A nanobody against a STAS domain from Ruegeria

The binder covers a mostly helical surface of the target, a STAS domain-containing protein from Ruegeria. Two stretches of the chain form this patch, mixing hydrophobic side chains with serines and basic residues. All structures here are models, and every verdict on binding is a prediction computed from the modelled interface.

Target sequence: MEINVIQHDGYAQLVVTGRIDSSTAPQFEGALIGQLDGATTSTLVDMTAVDFVSSAGLRVFLMGAKKVKGTAAQMILCAMNDNIRNVFKMSGFDRILSIADSLEDGVGQVSS

Starting nanobody (VHH): EVQLVESGGGLVQAGGSLRLSCVASGIEGFSEMAAWYRQPPGNERDWVATIIGPFTLYADSVKGRFTVSRDNAKNTLYLQMNSLEPEDTATYYCWDFERQIWGQGTLVTVSS

This is the structural model for those sequences.
Amino acid sequence: MEINVIQHDGYAQLVVTGRIDSSTAPQFEGALIGQLDGATTSTLVDMTAVDFVSSAGLRVFLMGAKKVKGTAAQMILCAMNDNIRNVFKMSGFDRILSIADSLEDGVGQVSS
Amino acid sequence: EVQLVESGGGLVQAGGSLRLSCVASGIEGFSEMAAWYRQPPGNERDWVATIIGPFTLYADSVKGRFTVSRDNAKNTLYLQMNSLEPEDTATYYCWDFERQIWGQGTLVTVSS
Repeated sequence: MEINVIQHDGYAQLVVTGRIDSSTAPQFEGALIGQLDGATTSTLVDMTAVDFVSSAGLRVFLMGAKKVKGTAAQMILCAMNDNIRNVFKMSGFDRILSIADSLEDGVGQVSS
Repeated sequence: EVQLVESGGGLVQAGGSLRLSCVASGIEGFSEMAAWYRQPPGNERDWVATIIGPFTLYADSVKGRFTVSRDNAKNTLYLQMNSLEPEDTATYYCWDFERQIWGQGTLVTVSS
């Protein structure tokens, strides 16, 4: 799993590549929570190249959502393929997380 | 052969309570993540609650009234339903995330 952070004017883009599973979730947690902790701008989690998310990965997204709750910053997930989108739907996470259909839609939502 | 078997459904008056059970047979315990769904008559399945590790998530329509829990020693997932309303009438299903399997459903009918 690879994680790259791209700082934009007004938001950060977290580009995740590969599998978010029990072996990679600690690395993902460190990167995501590290980006969200103390953040004054929103974070866009770019899921374009994510091909698998386990329950361990879903827990990290829940931790991220809790970190931004009650703050001015947002965490928005975007660009999920059909398999990943179904995982979030079946788990109910699409009802509690901010998810955009595409990278462009996600950028529109995090713009400040 | 992996099966989830729901039970505990029945007829109850509005304001009443029921506890649903889902037993995982033929597998070694539930995965870390499991969920309850419901299908009202003539409608699609709709998410009710998710349990993932120590965390629980609820649909807005049931928050404060329903509690999901599990007993790993019995390989059983529970849904405690309090303050039932006629709108809660549905067939209730459990779902195991890692196995991607559904139970057969248990019918709950809430009369006014």

Numbering runs sequentially along each chain and follows no antibody scheme. The patch spans roughly target S54 to K66 and V87 to I96, and the nanobody meets it with all three CDRs and part of its framework. The starting design is the first running best.

Step 1. F55->W and L57->F, both in CDR2, together score below the running best. Binder W55 keeps the contact with target L62 and reaches R59, while binder F57 lies against target L62, F93 and I96 as the leucine did. Binder I52 loses target L58, so the larger rings may disturb neighbouring packing, though neither can be singled out.

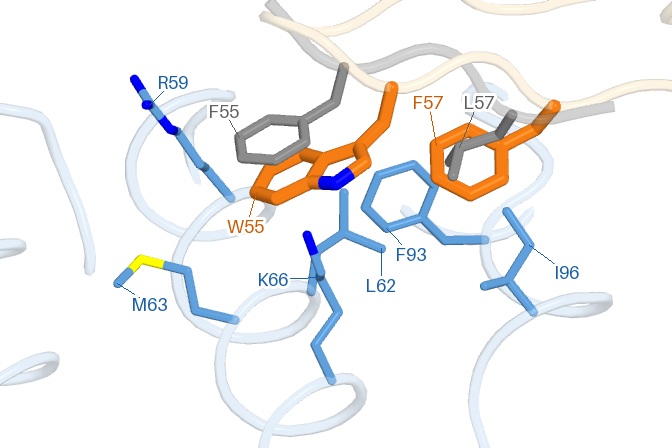
F55->W and L57->F near target R59, L62, F93 and I96, with old side chains gray, new ones orange and target residues blue. These views use one predicted model apiece and draw its polar contacts as dashes; a bond that most other predictions lack is treated as absent in the text.

Step 2. T50->D in CDR2 is expected to hurt badly. The threonine hydrogen-bonds to the backbone of target S91, and with aspartate the complex cannot be modelled reliably. A plausible reason is that a carboxylate is costly to bury and cannot donate a hydrogen bond to a backbone carbonyl.

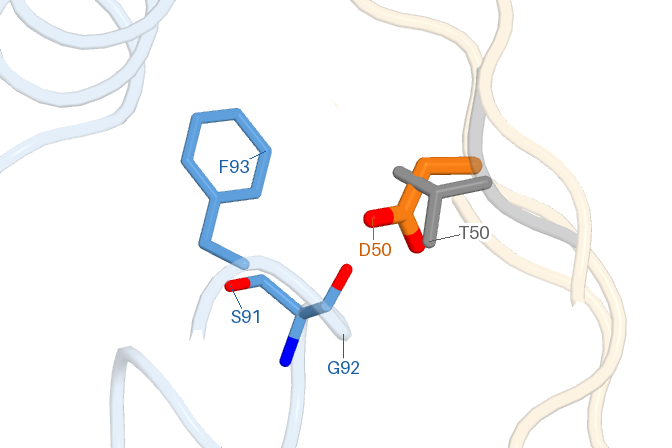
T50->D beside target S91, G92 and F93.

Step 3. The pair E32->P in CDR1 and E98->G in CDR3 scores below the running best. Both glutamates hydrogen-bond to target S55, and binder E32 also forms a salt bridge with target R59. Proline only grazes the serine and glycine makes no lasting contact, so the loss of these polar links probably accounts for the drop.

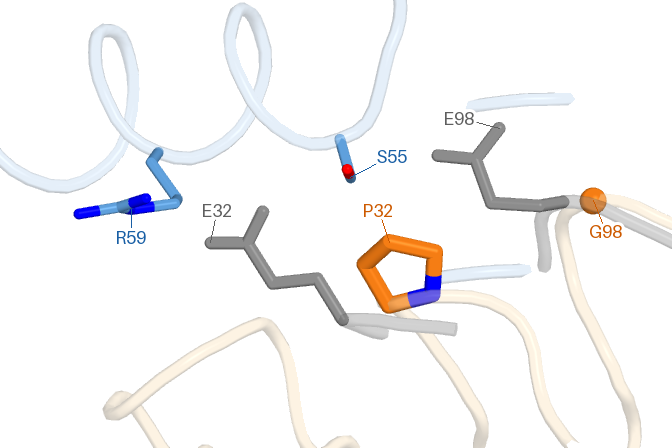
E32->P and E98->G near target S55 and R59.

Step 4. Combining T50->S in CDR2 with F97->Y in CDR3 is expected to hurt. Serine preserves the bond to the backbone of target S91. Tyrosine keeps the ring's packing on target S54, S55, L58 and V87 and adds a hydrogen bond to the V53 backbone. Binder I52, however, pulls away from target S55 and L58, which may outweigh the new bond.

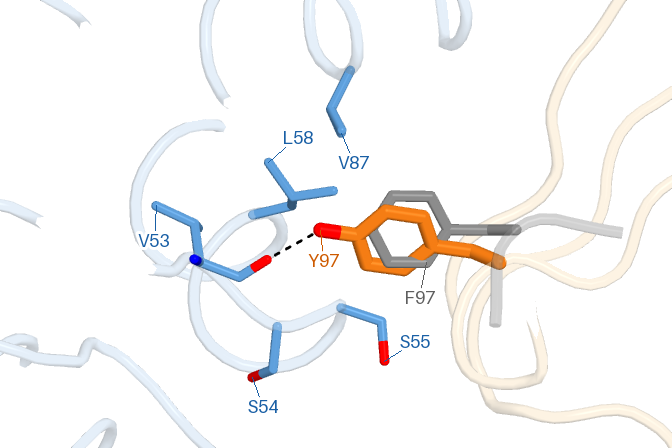
F97->Y among target V53, S54, S55, L58 and V87.

Step 5. With E32->H in CDR1 and F97->L in CDR3, the design scores below the running best. Histidine hydrogen-bonds to target R59 but gives up the salt bridge and the bond to target S55. Leucine only brushes target S55, L58 and V87, where the phenylalanine sat snugly. Either loss could be responsible.

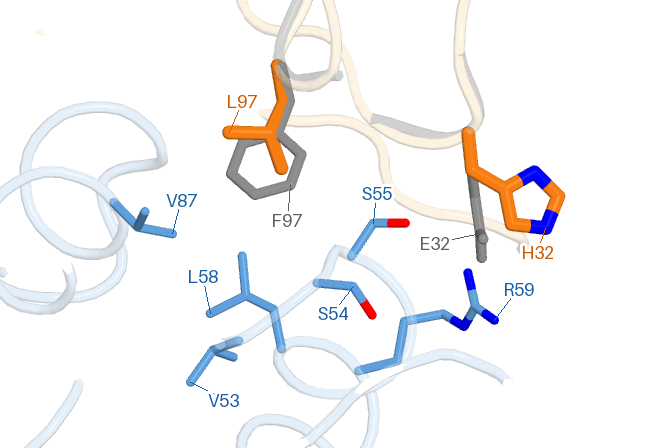
E32->H and F97->L near target S55, L58, R59 and V87.

Step 6. I52->N in CDR2 scores about level with the running best and is not kept. Isoleucine rests against target S55, L58, R59 and F93. Asparagine gives up target L58 and F93 but hydrogen-bonds to R59 and the S55 backbone. The trade appears even, suggesting a position on the border between polar and hydrophobic surface.

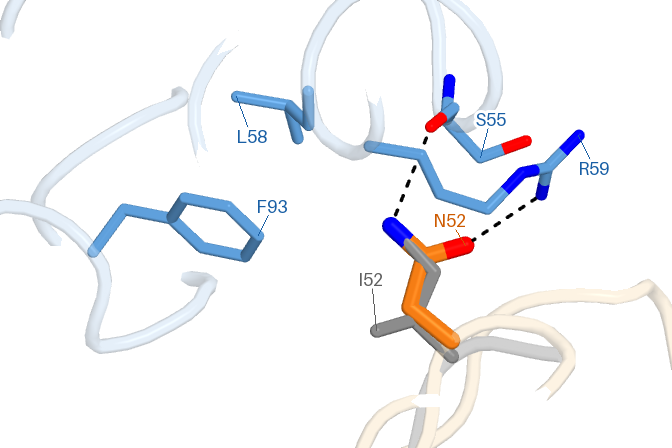
I52->N facing target S55, L58, R59 and F93.

Step 7. E32->Y in CDR1 with E98->R in CDR3 is expected to hurt. Tyrosine still leans on target R59 but has no charge to pair with it, arginine finds no stable partner, and neither bonds to target S55. As in step 3, removing both acids seems a poor match for this basic part of the target.

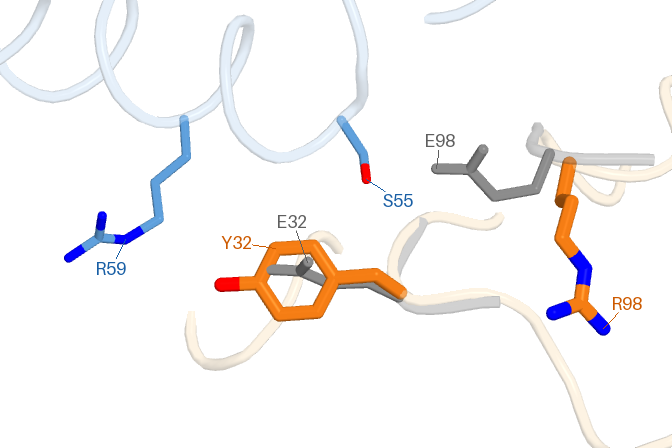
E32->Y and E98->R near target S55 and R59.

Step 8. The CDR2 replacements T50->D and F55->L score far below the running best. No trustworthy complex emerges, so the fate of the contacts with target S91 and L62 cannot be read. The aspartate did the same alone in step 2, which leaves the leucine's effect unknown.

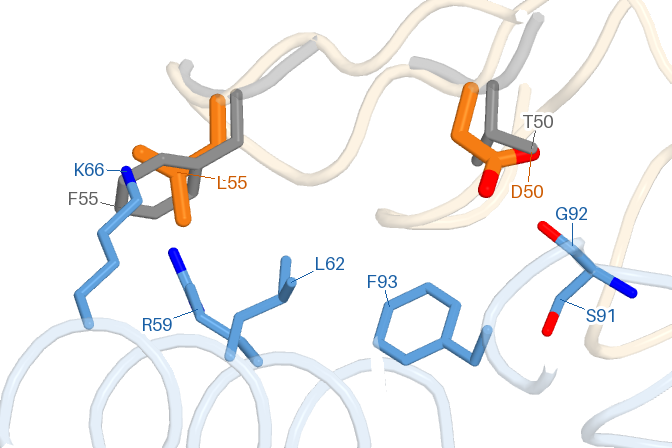
T50->D and F55->L near target L62, S91 and F93.

Step 9. T50->S and I52->L, both in CDR2, score above the running best and are carried forward. Serine keeps the bond to the target S91 backbone and now touches F93, while leucine adds target L62 to the isoleucine's contacts. Binder F55 also spreads onto target M63 and F93. Closer hydrophobic packing seems to outweigh the loss of framework links, including the salt bridge from binder D46 to target R95. The credit belongs to the pair.

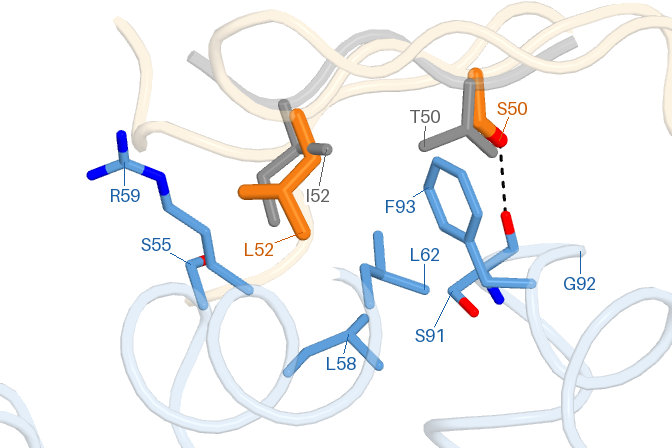
T50->S and I52->L against target L58, R59, L62, S91 and F93.

Step 10. On its own, F97->Y in CDR3 is expected to hurt severely. The hydroxyl again bonds to the backbone of target V53, but the ring loses target S91. In CDR2, binder S50 and F55 both leave target F93, and the latter leaves M63 too. Here and in step 4, the extra bond may tilt the nanobody at the expense of CDR2 packing.

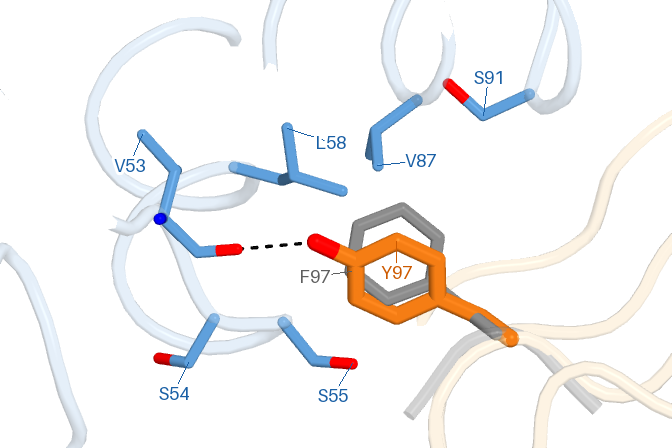
F97->Y near target V53, S55, L58, V87 and S91.

Step 11. M33->Y in CDR1 scores far below the running best. Methionine lies against target S91 and F93, whereas tyrosine contacts L58 and S91 and bonds to the S91 backbone. Binder S50 loses its own bond to that backbone and its contact with target F93. The bulky, rigid ring probably displaces a useful neighbour.

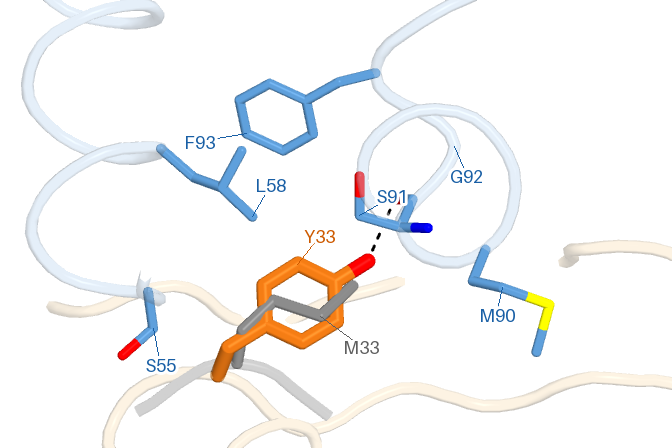
M33->Y near target L58, S91 and F93.

Step 12. L57->A in CDR2 is expected to help, and the new design becomes the running best. Alanine still touches target F93 but no longer reaches I96, and binder L52 slips off target L62. The contacts only shrink, so they do not explain the gain. Relief of crowding is one possibility.

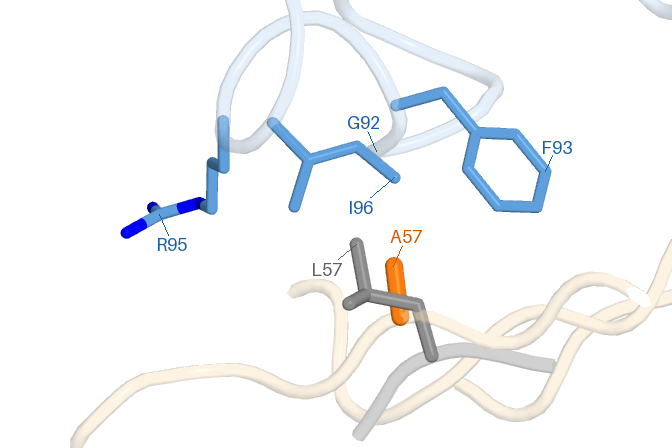
L57->A beside target F93 and I96.

Step 13. Together, L52->M and F55->I in CDR2 score far below the running best. Methionine keeps the leucine's contacts and adds target S55 and L62. Isoleucine holds only target L62, giving up M63 and F93. The missing ring is the likelier cause, although the replacements are not separated.

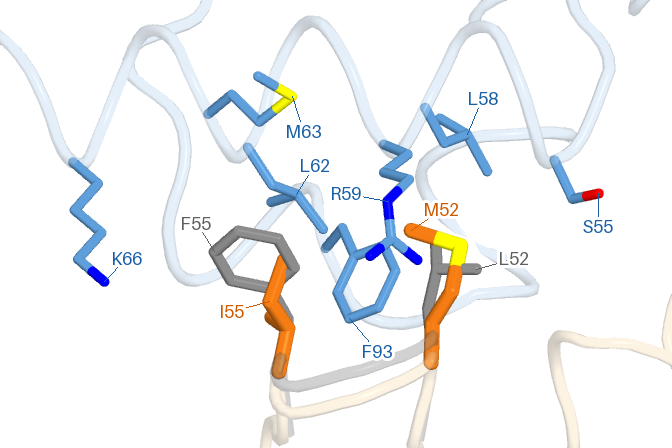
L52->M and F55->I near target S55, L62, M63 and F93.

Step 14. The CDR3 pair F97->L and E98->M is expected to hurt. Leucine meets target M90 and S91 instead of S55 and V87. Methionine rests on target S54 and S55 but cannot reproduce the glutamate's hydrogen bonds to the S55 side chain and backbone, and packing seems a poor substitute for them.

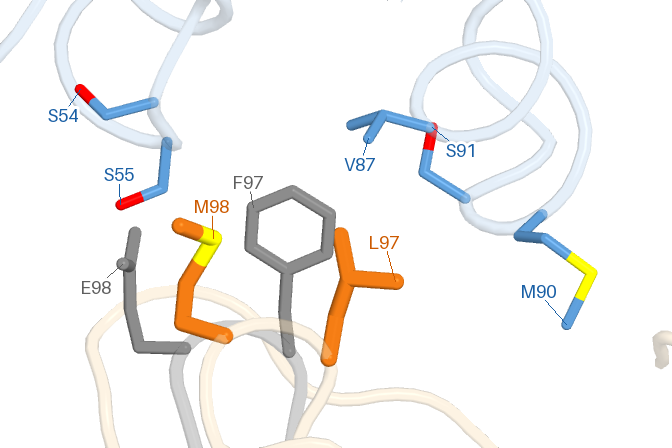
F97->L and E98->M near target S54, S55, V87, M90 and S91.

Step 15. F55->G in CDR2 scores far below the running best. With no side chain, this position leaves target L62, M63 and F93 uncovered, and binder S50 also loses target F93. This single replacement suggests that the ring is a major hydrophobic anchor, though glycine may loosen the loop as well.

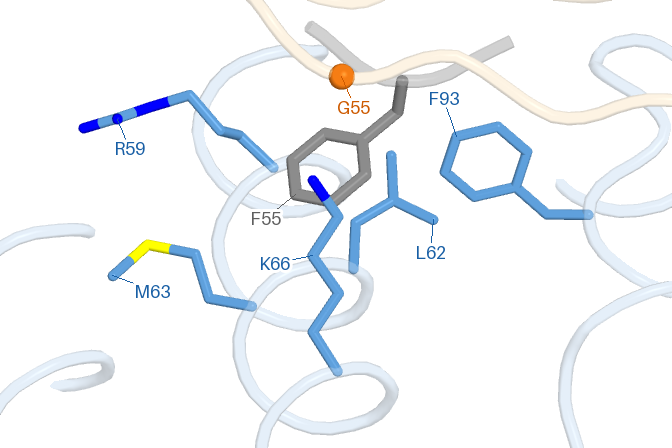
F55->G facing target L62, M63 and F93.

Step 16. F97->L with E98->D, both in CDR3, scores above the running best, and both are kept. Leucine touches only target S55, giving up V87. Aspartate retains the bonds to the target S55 side chain and backbone and also packs against that residue. Binder L52 regains target L62, and binder F55 reaches target K66. This design differs from that of step 14 only at position 98, so aspartate is favored over methionine there, while the leucine's own contribution is unresolved.

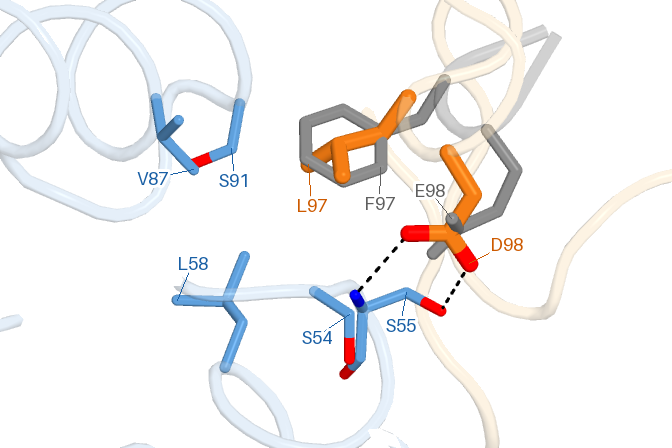
F97->L and E98->D near target S54, S55 and V87.

Step 17. S31->F in CDR1 and L97->T in CDR3 are expected to hurt in combination. Binder S31 just skims target S55, and binder L97 packs against it. Neither new side chain settles on the target, so the phenylalanine offers nothing visible to offset the lost leucine contact.

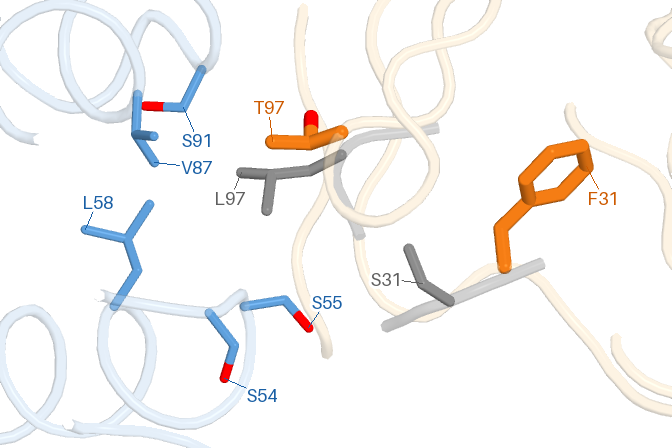
S31->F and L97->T near target S54 and S55.

Step 18. Pairing E32->D in CDR1 with D98->A in CDR3 scores far below the running best. Aspartate keeps the charge but seems too short to hold the salt bridge with target R59. Alanine abandons the hydrogen bonds to target S55. Both polar anchors go at once, so the cost cannot be divided between them.

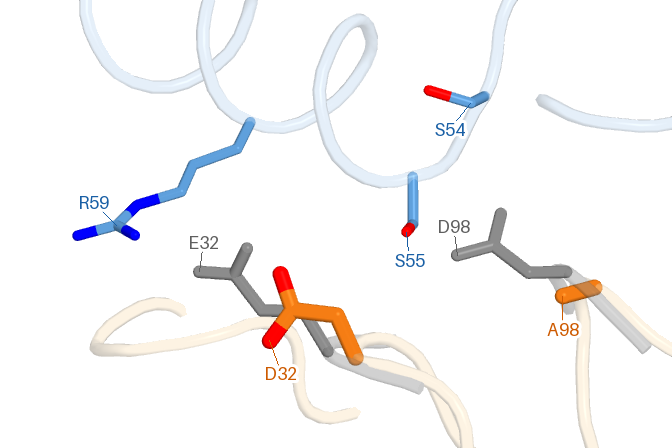
E32->D and D98->A near target S55 and R59.

Step 19. F55->D in CDR2 is expected to hurt. Aspartate forms a salt bridge with target K66 and still touches L62 and F93, but it loses M63. The drop is smaller than with glycine in step 15, on an earlier running best, which suggests that the charge pair and remaining contacts partly make up for the ring.

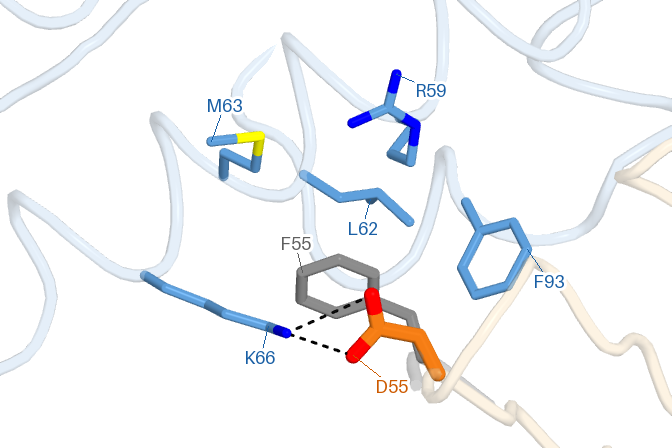
F55->D near target L62, M63, K66 and F93.

The best design overall is that of step 16, carrying T50->S, I52->L, L57->A, F97->L and E98->D. It scores far above the start, and its interface is predicted with confidence.

Final nanobody: EVQLVESGGGLVQAGGSLRLSCVASGIEGFSEMAAWYRQPPGNERDWVASILGPFTAYADSVKGRFTVSRDNAKNTLYLQMNSLEPEDTATYYCWDLDRQIWGQGTLVTVSS

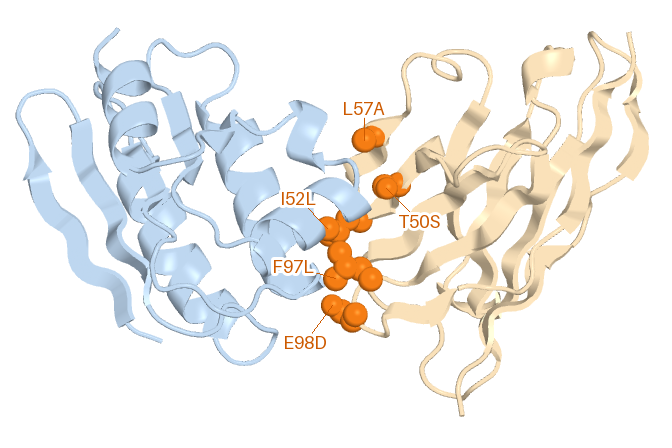
The whole final complex, with the target pale blue, the binder pale orange and side chains that differ from the start as orange spheres.

The predictions favor a binder that covers the target's hydrophobic patch and anchors to the polar residues beside it. Phenylalanine at binder position 55 spans target L62, M63, K66 and F93, and no design that replaces it scores as well. Leucine at binder 52 fills in against target L58, R59, L62 and F93, though asparagine matches the original isoleucine there. Around target S91 and F93, the models prefer a flexible methionine at binder 33, a small hydroxyl at 50 and alanine at 57. Binder Y37, W95 and W102 cover target M90, and binder W47 lies on target G92 and R95, but these positions are untested.

On the polar side, the predictions favor glutamate at binder 32 to reach target R59 and an acid at binder 98 to hydrogen-bond with target S55, with aspartate beside L97 the best-scoring combination. That evidence comes from paired replacements, and every design that removes either acid scores lower. The clearest things to avoid are aspartate at binder 50, loss of the ring at 55, and tyrosine at 33 or 97, where a new hydrogen bond appears to cost more in neighbouring contacts than it brings.